The target is a DUF2577 domain-containing protein from Eubacteriales. The site of interest is made mostly of loops, where hydrophobic side chains lie among serines, an aspartate and exposed backbone groups. The binder is a nanobody of 124 residues.

Target sequence: MFLPEIQLSIKNYLETIKLTDYVYGEITSLSPLRIKIDQKLELPDSVIILTSNVIEKKIIVGVEEITINEGLQINDKVILLRVEKGQKFIVLSKVV

Starting nanobody: QVQLQESGGGLEQAGDSLRLSCAASGLTISGYTMGWFRQAPGKEREFVAYISANGDDTYYTNSVKGRFTISRDNAKNTVYLQMNSLKPEDTAVYYCARGYGPYSTRGESNYAYWGQGTQVTVSS

Structure prediction before any mutation:
């Protein structure tokens, strides 16, 4: 009875190491930066990594400043990549 | 041409106070979260404090909470760090940084522009 025990140990190990996966989240605060990914789980600012896809970008056209990316706002829905054994979360993009 | 310039560092004794300034040129701090980080000899750079874009939210690492105060003057395009009750473990190069927007975070990867740093040395 060693194969089932080995399989259970491998399953438990794989679950513990929190392999790279995606999750959805919702912006709940900008300061401090907070993203809720589960009804009971809110990511703290220390584990969140922003990407250029989700930051505010403005350009100047003539004398006008035009916003070409609004950035993250409260209640925005995002998709995140869980990395570093669940220690960091990369905000890939807003979702509709 | 774009830079953050820290100033006000120096040699102090334990218990003393020191005020750091971070002047921005070529970029505005208005609308952006600002942070202070520090790097002690032989250690990785660590978060010290941030202040939100409008100044109403501040956060401090535990080792400086109650002793340091971050503030900003958007009209002068300058951020400050008031350091009271200095300890030898506060000895470090202090860096000012501007975020990518109003996102207040301890994560240094979320700060876009960095100053060159100012040395603070605290002797016992």
């Amino acid at each position: 009875m060693f194969l089932p025990e080995i399989q259970l140990s491998i399953k438990n190990y794989l679950e513990t190491i929190k392999l790279t996966d995606y999750v959805y989240g919702e912006i709940t605060s900008l300061s401090p930066l907070r993203i809720k990914i589960d009804q009971k789980l809110e990511l703290p600012d220390s584990v969140i990594i922003l990407t250029s896809n989700v930051i505010e970008k403005k350009i100047i056209v003539g004398v006008e400043e035009i916003t070409i990316n609004e950035g993250l706002q409260i209640n925005d829905k995002v998709i995140l990549l869980r990395v570093e054994k669940g220690q960091k979360f990369i905000v890939l993009s807003k979702v509709v | 041409q774009v830079q953050l310039q820290e100033s006000g560092g120096g040699l102090e004794q334990a218990g003393d106070s020191l005020r750091l300034s971070c002047a921005a040129s070529g970029l505005t701090i208005s609308g952006y979260t600002m942070g202070w980080f520090r790097q002690a000899p032989g250690k990785e750079r660590e978060f010290v404090a941030y202040i939100s874009a409008n100044g109403d939210d501040t956060y401090y690492t535990n080792s400086v909470k109650g002793r340091f105060t971050i503030s900003r003057d958007n009209a002068k395009n300058t951020v400050y760090l008031q350091m009271n009750s200095l300890k030898p473990e506060d000895t470090a190069v202090y860096y000012c940084a501007r975020g990518y927007g109003p996102y207040s975070t301890r994560g240094e990867s979320n700060y876009a522009y960095w100053g060159q740093g100012t040395q603070v040395t605290v002797s016992s």

Numbering runs sequentially along each chain, without an antibody scheme. All structures are predicted, and every binding outcome is computed from their interfaces rather than measured.

At the start, CDR3 supplies most of the contacts. Binder Y100 rests on target I55, and binder Y103 lies among target L30, L33, L50, I55 and L72. Binder residues 104 to 106 and N110 hydrogen-bond to the target's backbone, while D57 in CDR2 bonds to target S31. Each variant carries changes in the binder and is compared with the baseline, the best design so far.

The first variant combines S104G, T105S and E108A in CDR3, and predicted affinity decreases sharply. In the baseline, binder S104 pairs its backbone with target L30 and L33 and bonds to S31, while binder T105 bonds to the backbone of target D45. Binder E108 has no steady contact. The variant cannot be placed reliably on the target, so we cannot tell which interaction gives way.

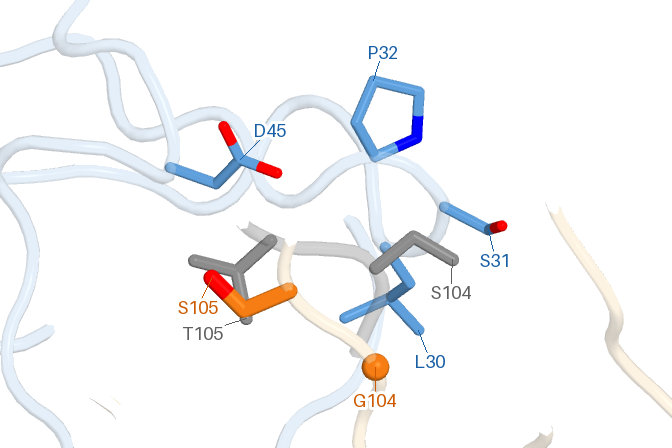
S104G and T105S near target L30, S31, P32 and D45, with old side chains gray, new ones orange and target residues blue. In every panel, a dashed line is a polar contact in that particular model; the discussion ignores those that don't recur across predictions.

With S52R, Y103F and S109V, predicted affinity also falls steeply, and no dependable pose emerges. Binder S52 and S109 only graze target S31 and I49, respectively, whereas Y103 hydrogen-bonds to the backbone of target L72. Phenylalanine keeps the ring but lacks the hydroxyl suited to that bond. This could matter, as could the bulk of the new arginine.

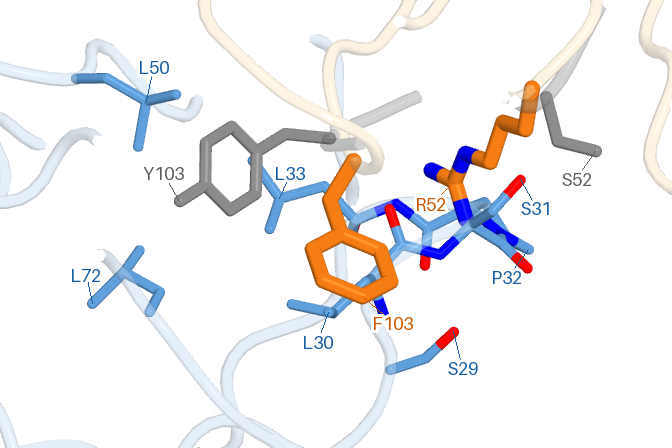
Y103F and S52R overlaid on the baseline pose, near target L30, S31, L33, L50 and L72.

Y100R, S104G and R106T together decrease predicted affinity. Arginine brings a charge to the position facing hydrophobic target I55, and threonine cannot reproduce the salt bridge from binder R106 to target D45. Either may be costly, but the variant's placement is too uncertain to separate them from the glycine change.

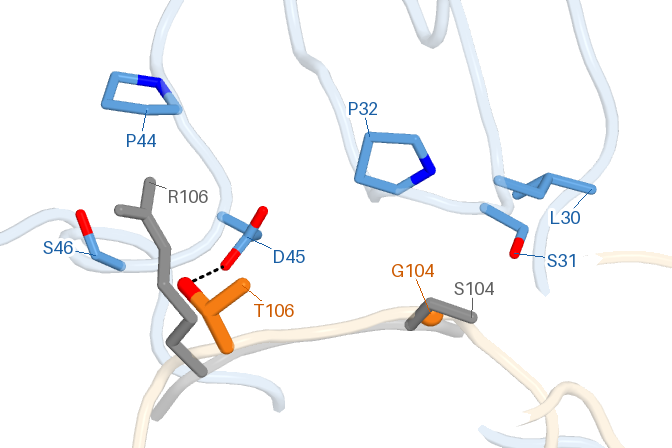
S104G and R106T beside target L30, S31, P32, D45 and S46.

Next come P102G, R106Y and N110M, with a large decrease in predicted affinity and no reliable complex. The salt bridge to target D45 is again impossible. Methionine lacks the amide with which binder N110 can bond to the backbone of target I48 and L50. Binder P102 only brushes target L30 and S31, though glycine there may loosen the loop.

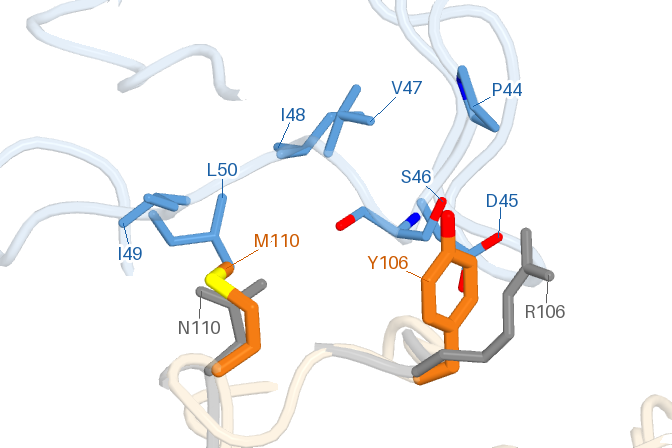
R106Y and N110M superimposed on the baseline pose, along target P44 to L50.

For Y50F, D57N and S104A, predicted affinity drops greatly. These are modest substitutions: binder Y50, at the fringe of target S31, P32 and D45, loses a hydroxyl, D57 loses its charge, and S104 loses its hydroxyl. The last two both bond to target S31 in the baseline, so weaker polar contact is plausible, although no trustworthy pose is available to confirm it.

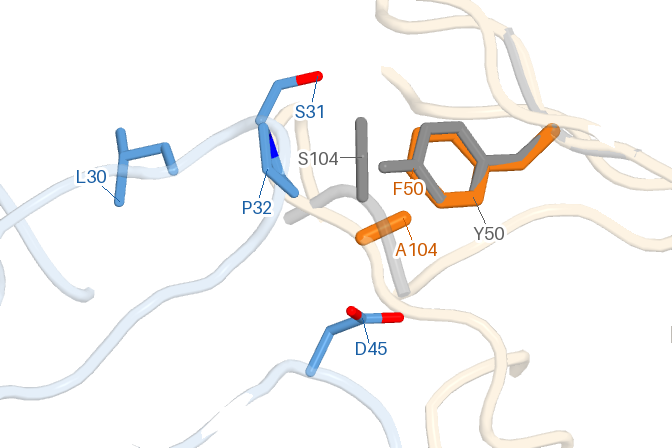
S104A and Y50F laid over the baseline pose, near target L30, S31, P32 and D45.

The combination Y50D, S52Y and S104P brings another large decrease in predicted affinity, leaving the binding mode unresolved. Proline has no backbone NH and restricts the chain's shape, which probably suits position 104 poorly, given its backbone pairing with target L30 and L33. The CDR2 changes also put a negative charge near target D45 and a large ring near target S31.

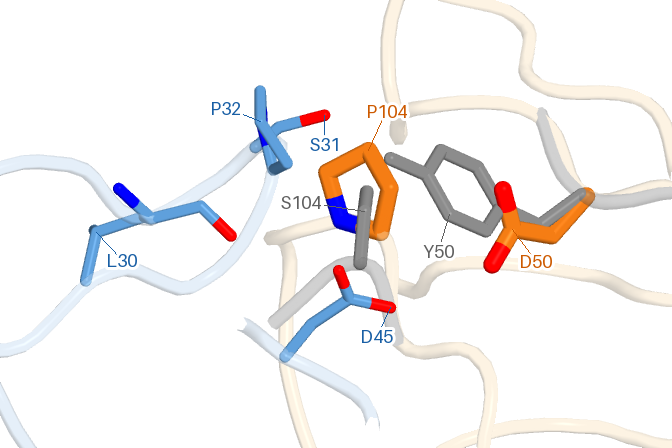
S104P and Y50D in the baseline pose, with target L30, S31, P32 and D45.

Predicted affinity is much lower with Y50W, S104E and R106F, and the model finds no convincing placement. Tryptophan adds bulk at the edge of the site, and glutamate must fit where binder S104 lies close against target S31. Phenylalanine removes the positive partner of target D45. Crowding and lost charge pairing are both reasonable guesses.

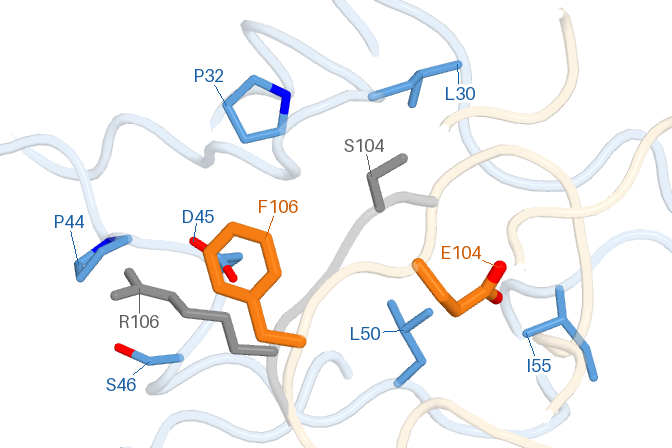
S104E and R106F overlaid on the baseline pose, near target L30, P32, D45 and S46.

With G31T in CDR1 and G107I and S109N in CDR3, predicted affinity increases greatly. Binder G107 has no steady contact, but isoleucine there lies against target S46, V47 and I48. Binder position 31 stays clear of the target, and position 109 gives up its faint touch on target I49. The added nonpolar contact is the likeliest explanation, though no variant tests it alone. All three changes enter the baseline.

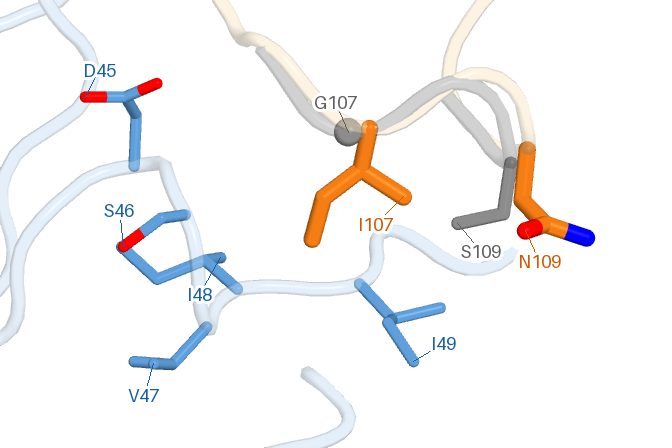
G107I and S109N beside the target stretch from D45 to I49.

On this new baseline, Y100V, S104G and E108A increase predicted affinity, and all are kept. Binder V100 still meets target I55, and A108 remains out of contact. Binder G104 preserves the backbone pairing with target L30 and L33 and bonds to S31 through its main chain, so the serine side chain is dispensable here. Binder T105 loses its bond to target D45.

These contacts do not explain the gain. Notice that S104G and E108A also appear in the first variant: their effect has to be judged together with the surrounding sequence.

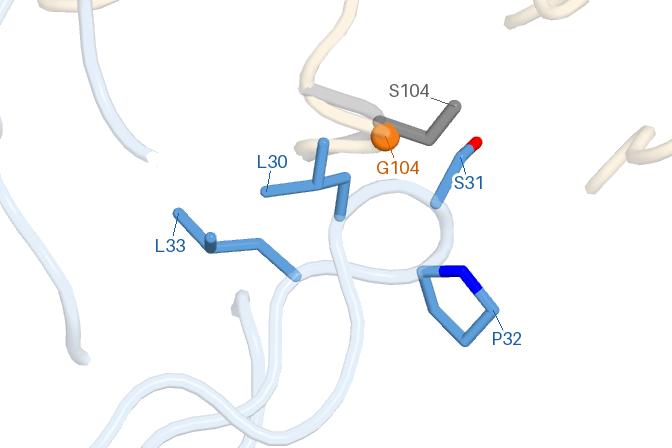
S104G against target L30, S31, P32 and L33.

Adding D57S, G104A and I107P decreases predicted affinity sharply, with no settled pose. Serine shortens the side chain with which binder D57 reaches target S31, and alanine adds a methyl group where the two backbones meet. Proline replaces binder I107, which now rests mainly on target S46, and may also reshape CDR3.

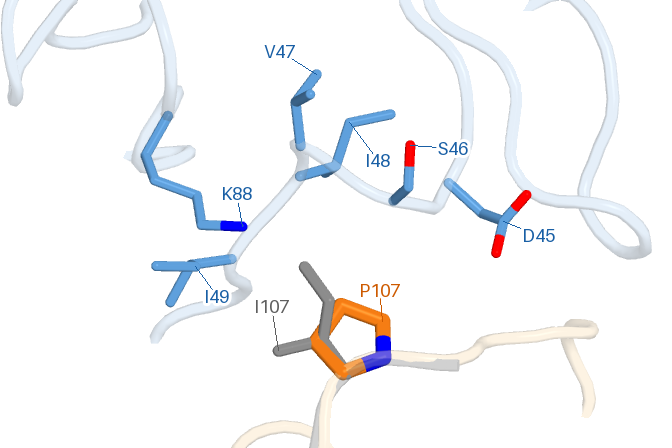
I107P superimposed on the baseline pose, near target D45 to I49 and K88.

Y50F, D57E and Y103T likewise produce a steep fall in predicted affinity. Threonine is probably too small to replace binder Y103 among target L30, L33, L50 and L72 or to reach the L72 backbone. Glutamate keeps the charge of binder D57 but alters its reach toward target S31, while Y50F affects a marginal contact. Without a credible complex, the cost cannot be divided among them.

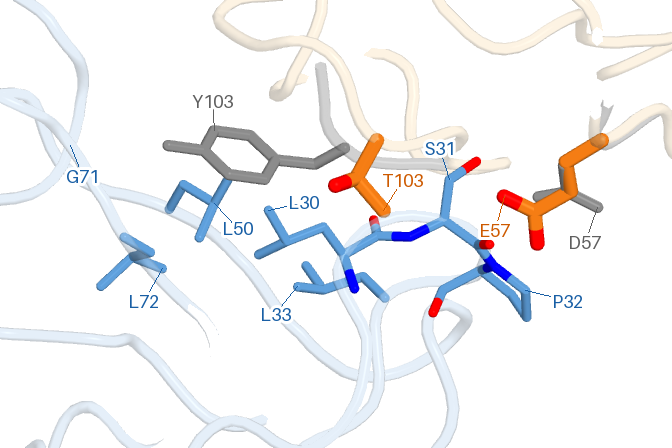
Y103T and D57E in the baseline pose, with target L30, S31, L33, L50 and L72.

When P102L, G104L and N110Y are introduced, predicted affinity decreases greatly and the nanobody's position becomes uncertain. All three enlarge the side chain. The two leucines may crowd the close approach to target L30 and S31, and tyrosine is unlikely to reproduce the bonds from binder N110 to the backbone of target I48 and L50.

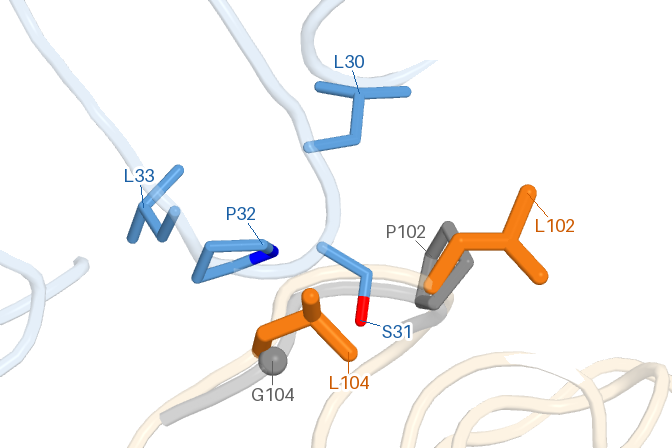
G104L and P102L laid over the baseline pose, beside target L30 to L33.

The variant with T105Y, R106Y and I107S shows a decrease in predicted affinity. Here the new contacts can be read. Binder Y105 reaches target L50. Binder Y106 lies against target P32 and D45, bonds to R34 and keeps the backbone bond to D45, but the salt bridge is gone. Binder S107 touches target D45 and S46 and adds a backbone bond to D45.

Elsewhere, binder D57 and G104 lose their bonds to target S31, and binder Y50 gains one. Binder N110 exchanges target I48 for D45 as a backbone partner, and binder Y103 gains a bond to the backbone of target V54. The new interactions apparently fail to repay the losses.

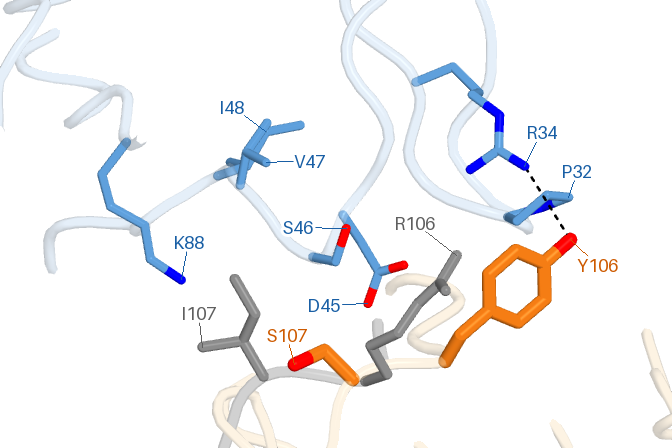
I107S and R106Y among target P32, R34, D45, S46 and I48.

R106S, I107W and N110W lower predicted affinity by a wide margin, and no reliable pose remains. Serine cannot form the salt bridge with target D45. The tryptophans replace compact residues facing target S46, I48 and L50, where their rings may be hard to accommodate.

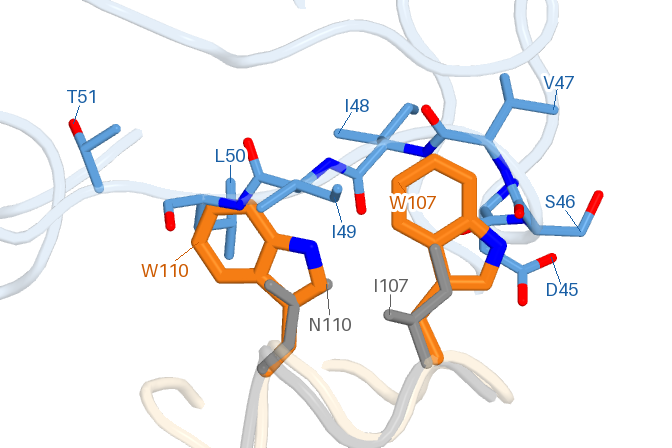
I107W and N110W overlaid on the baseline pose, along target D45 to T51.

A large decrease in predicted affinity follows V100M, Y103W and N110V. Methionine remains a chemically reasonable partner for target I55, but tryptophan changes the shape of the ring among the target's leucines and lacks tyrosine's hydroxyl. Valine at binder position 110 has no polar side chain to offer the target's backbone. With the complex unresolved, these explanations remain inferences.

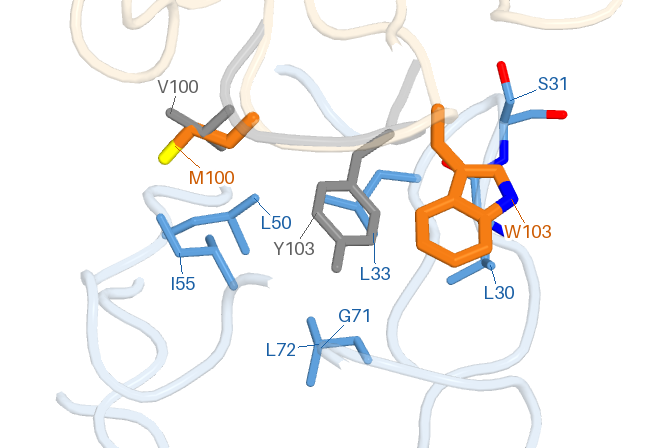
Y103W and V100M in the baseline pose, near target L30, L33, L50, I55 and L72.

S52N and A53P in CDR2, together with T105S, increase predicted affinity and are carried forward. Binder N52 sits against target S31, which serine only skims. Binder P53 makes no steady contact, and S105 keeps just a faint one with target D45. Binder D57 now also meets target P32, and binder N109 meets target I49. A snugger fit may account for the gain, perhaps with proline steadying CDR2, but no change is isolated.

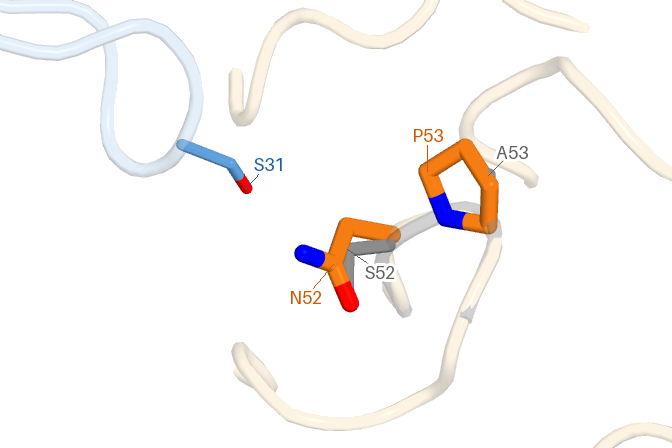
S52N and A53P near target S31.

Against this baseline, V100I, Y103E and N110R decrease predicted affinity sharply, with no dependable placement. Isoleucine is a conservative change opposite target I55. The others are more drastic: glutamate brings a charge into the leucine cluster occupied by binder Y103, and arginine is probably too long to copy the bonds of binder N110.

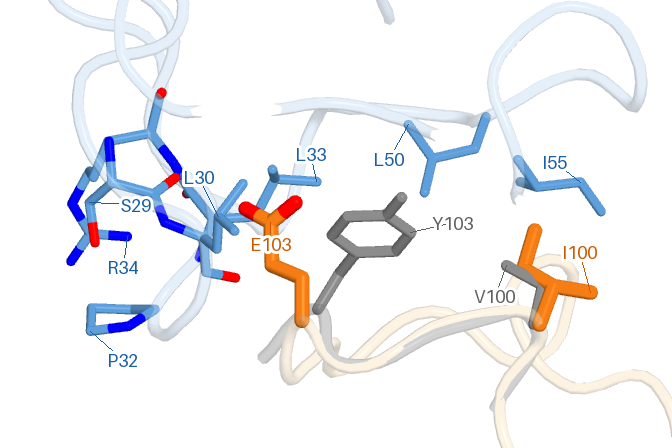
Y103E and V100I superimposed on the baseline pose, near target L30, L33, L50 and I55.

With Y50I, S105G and N110W, predicted affinity again falls greatly and the pose is in doubt. Binder Y50 and S105 make only glancing contacts, both near target D45, though they may support the loops. Replacing binder N110 is the most direct disturbance, since it bonds to the backbone of target I48 and L50.

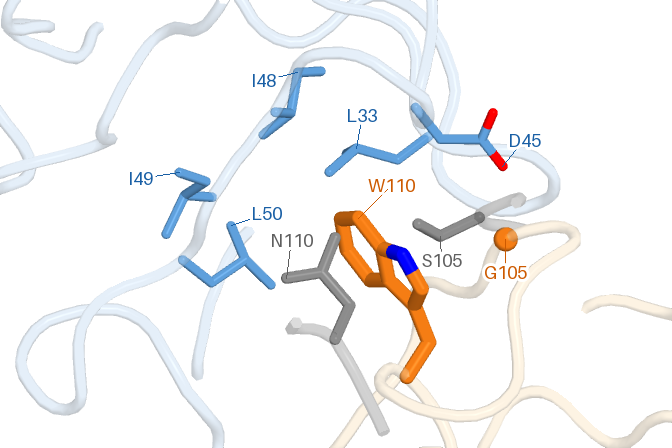
N110W and S105G beside target L33, D45, I48, I49 and L50.

The best design overall is therefore the variant that adds S52N, A53P and T105S. It also carries G31T, Y100V, S104G, G107I, E108A and S109N. Its interface is modelled with confidence, and its predicted affinity is far above that of the starting nanobody.

Final nanobody: QVQLQESGGGLEQAGDSLRLSCAASGLTISTYTMGWFRQAPGKEREFVAYINPNGDDTYYTNSVKGRFTISRDNAKNTVYLQMNSLKPEDTAVYYCARGVGPYGSRIANNYAYWGQGTQVTVSS

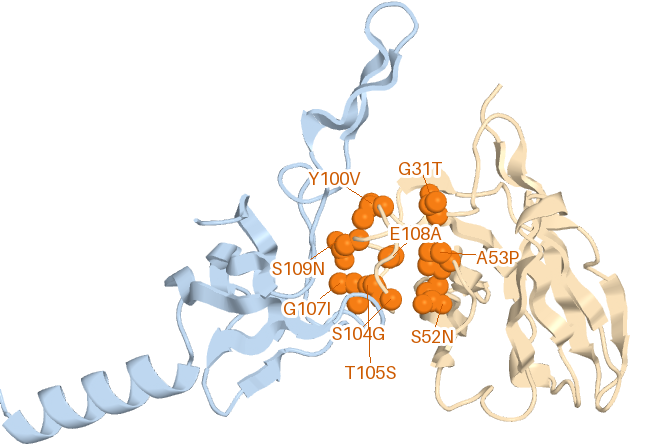
The final complex, with the target pale blue, the binder pale orange and side chains that differ from the start as orange spheres.

For this target, the predictions favor a CDR3 that combines hydrophobic contact with hydrogen bonds to exposed backbone. Binder position 103 is best served by tyrosine, which lies among target L30, L33, L50 and L72 and bonds to the L72 backbone. Position 104 suits glycine or serine, allowing backbone pairing with target L30 and L33. Arginine at 106 complements target D45, despite the nearby positive charge of target R34, and asparagine at 110 matches the backbone of target I48 and L50.

Around this core, the predictions favor isoleucine at binder position 107 against target S46 and I49, and a hydrophobic side chain at 100, where valine suffices, against target I55. Binder N52 and D57 cover target S31, and binder N109 meets target I49. They argue against replacing binder D57, Y103, R106 or N110, and against bulk, charge or proline at 104. Because every variant changes several residues at once, these preferences are firmer as a pattern than at any single position.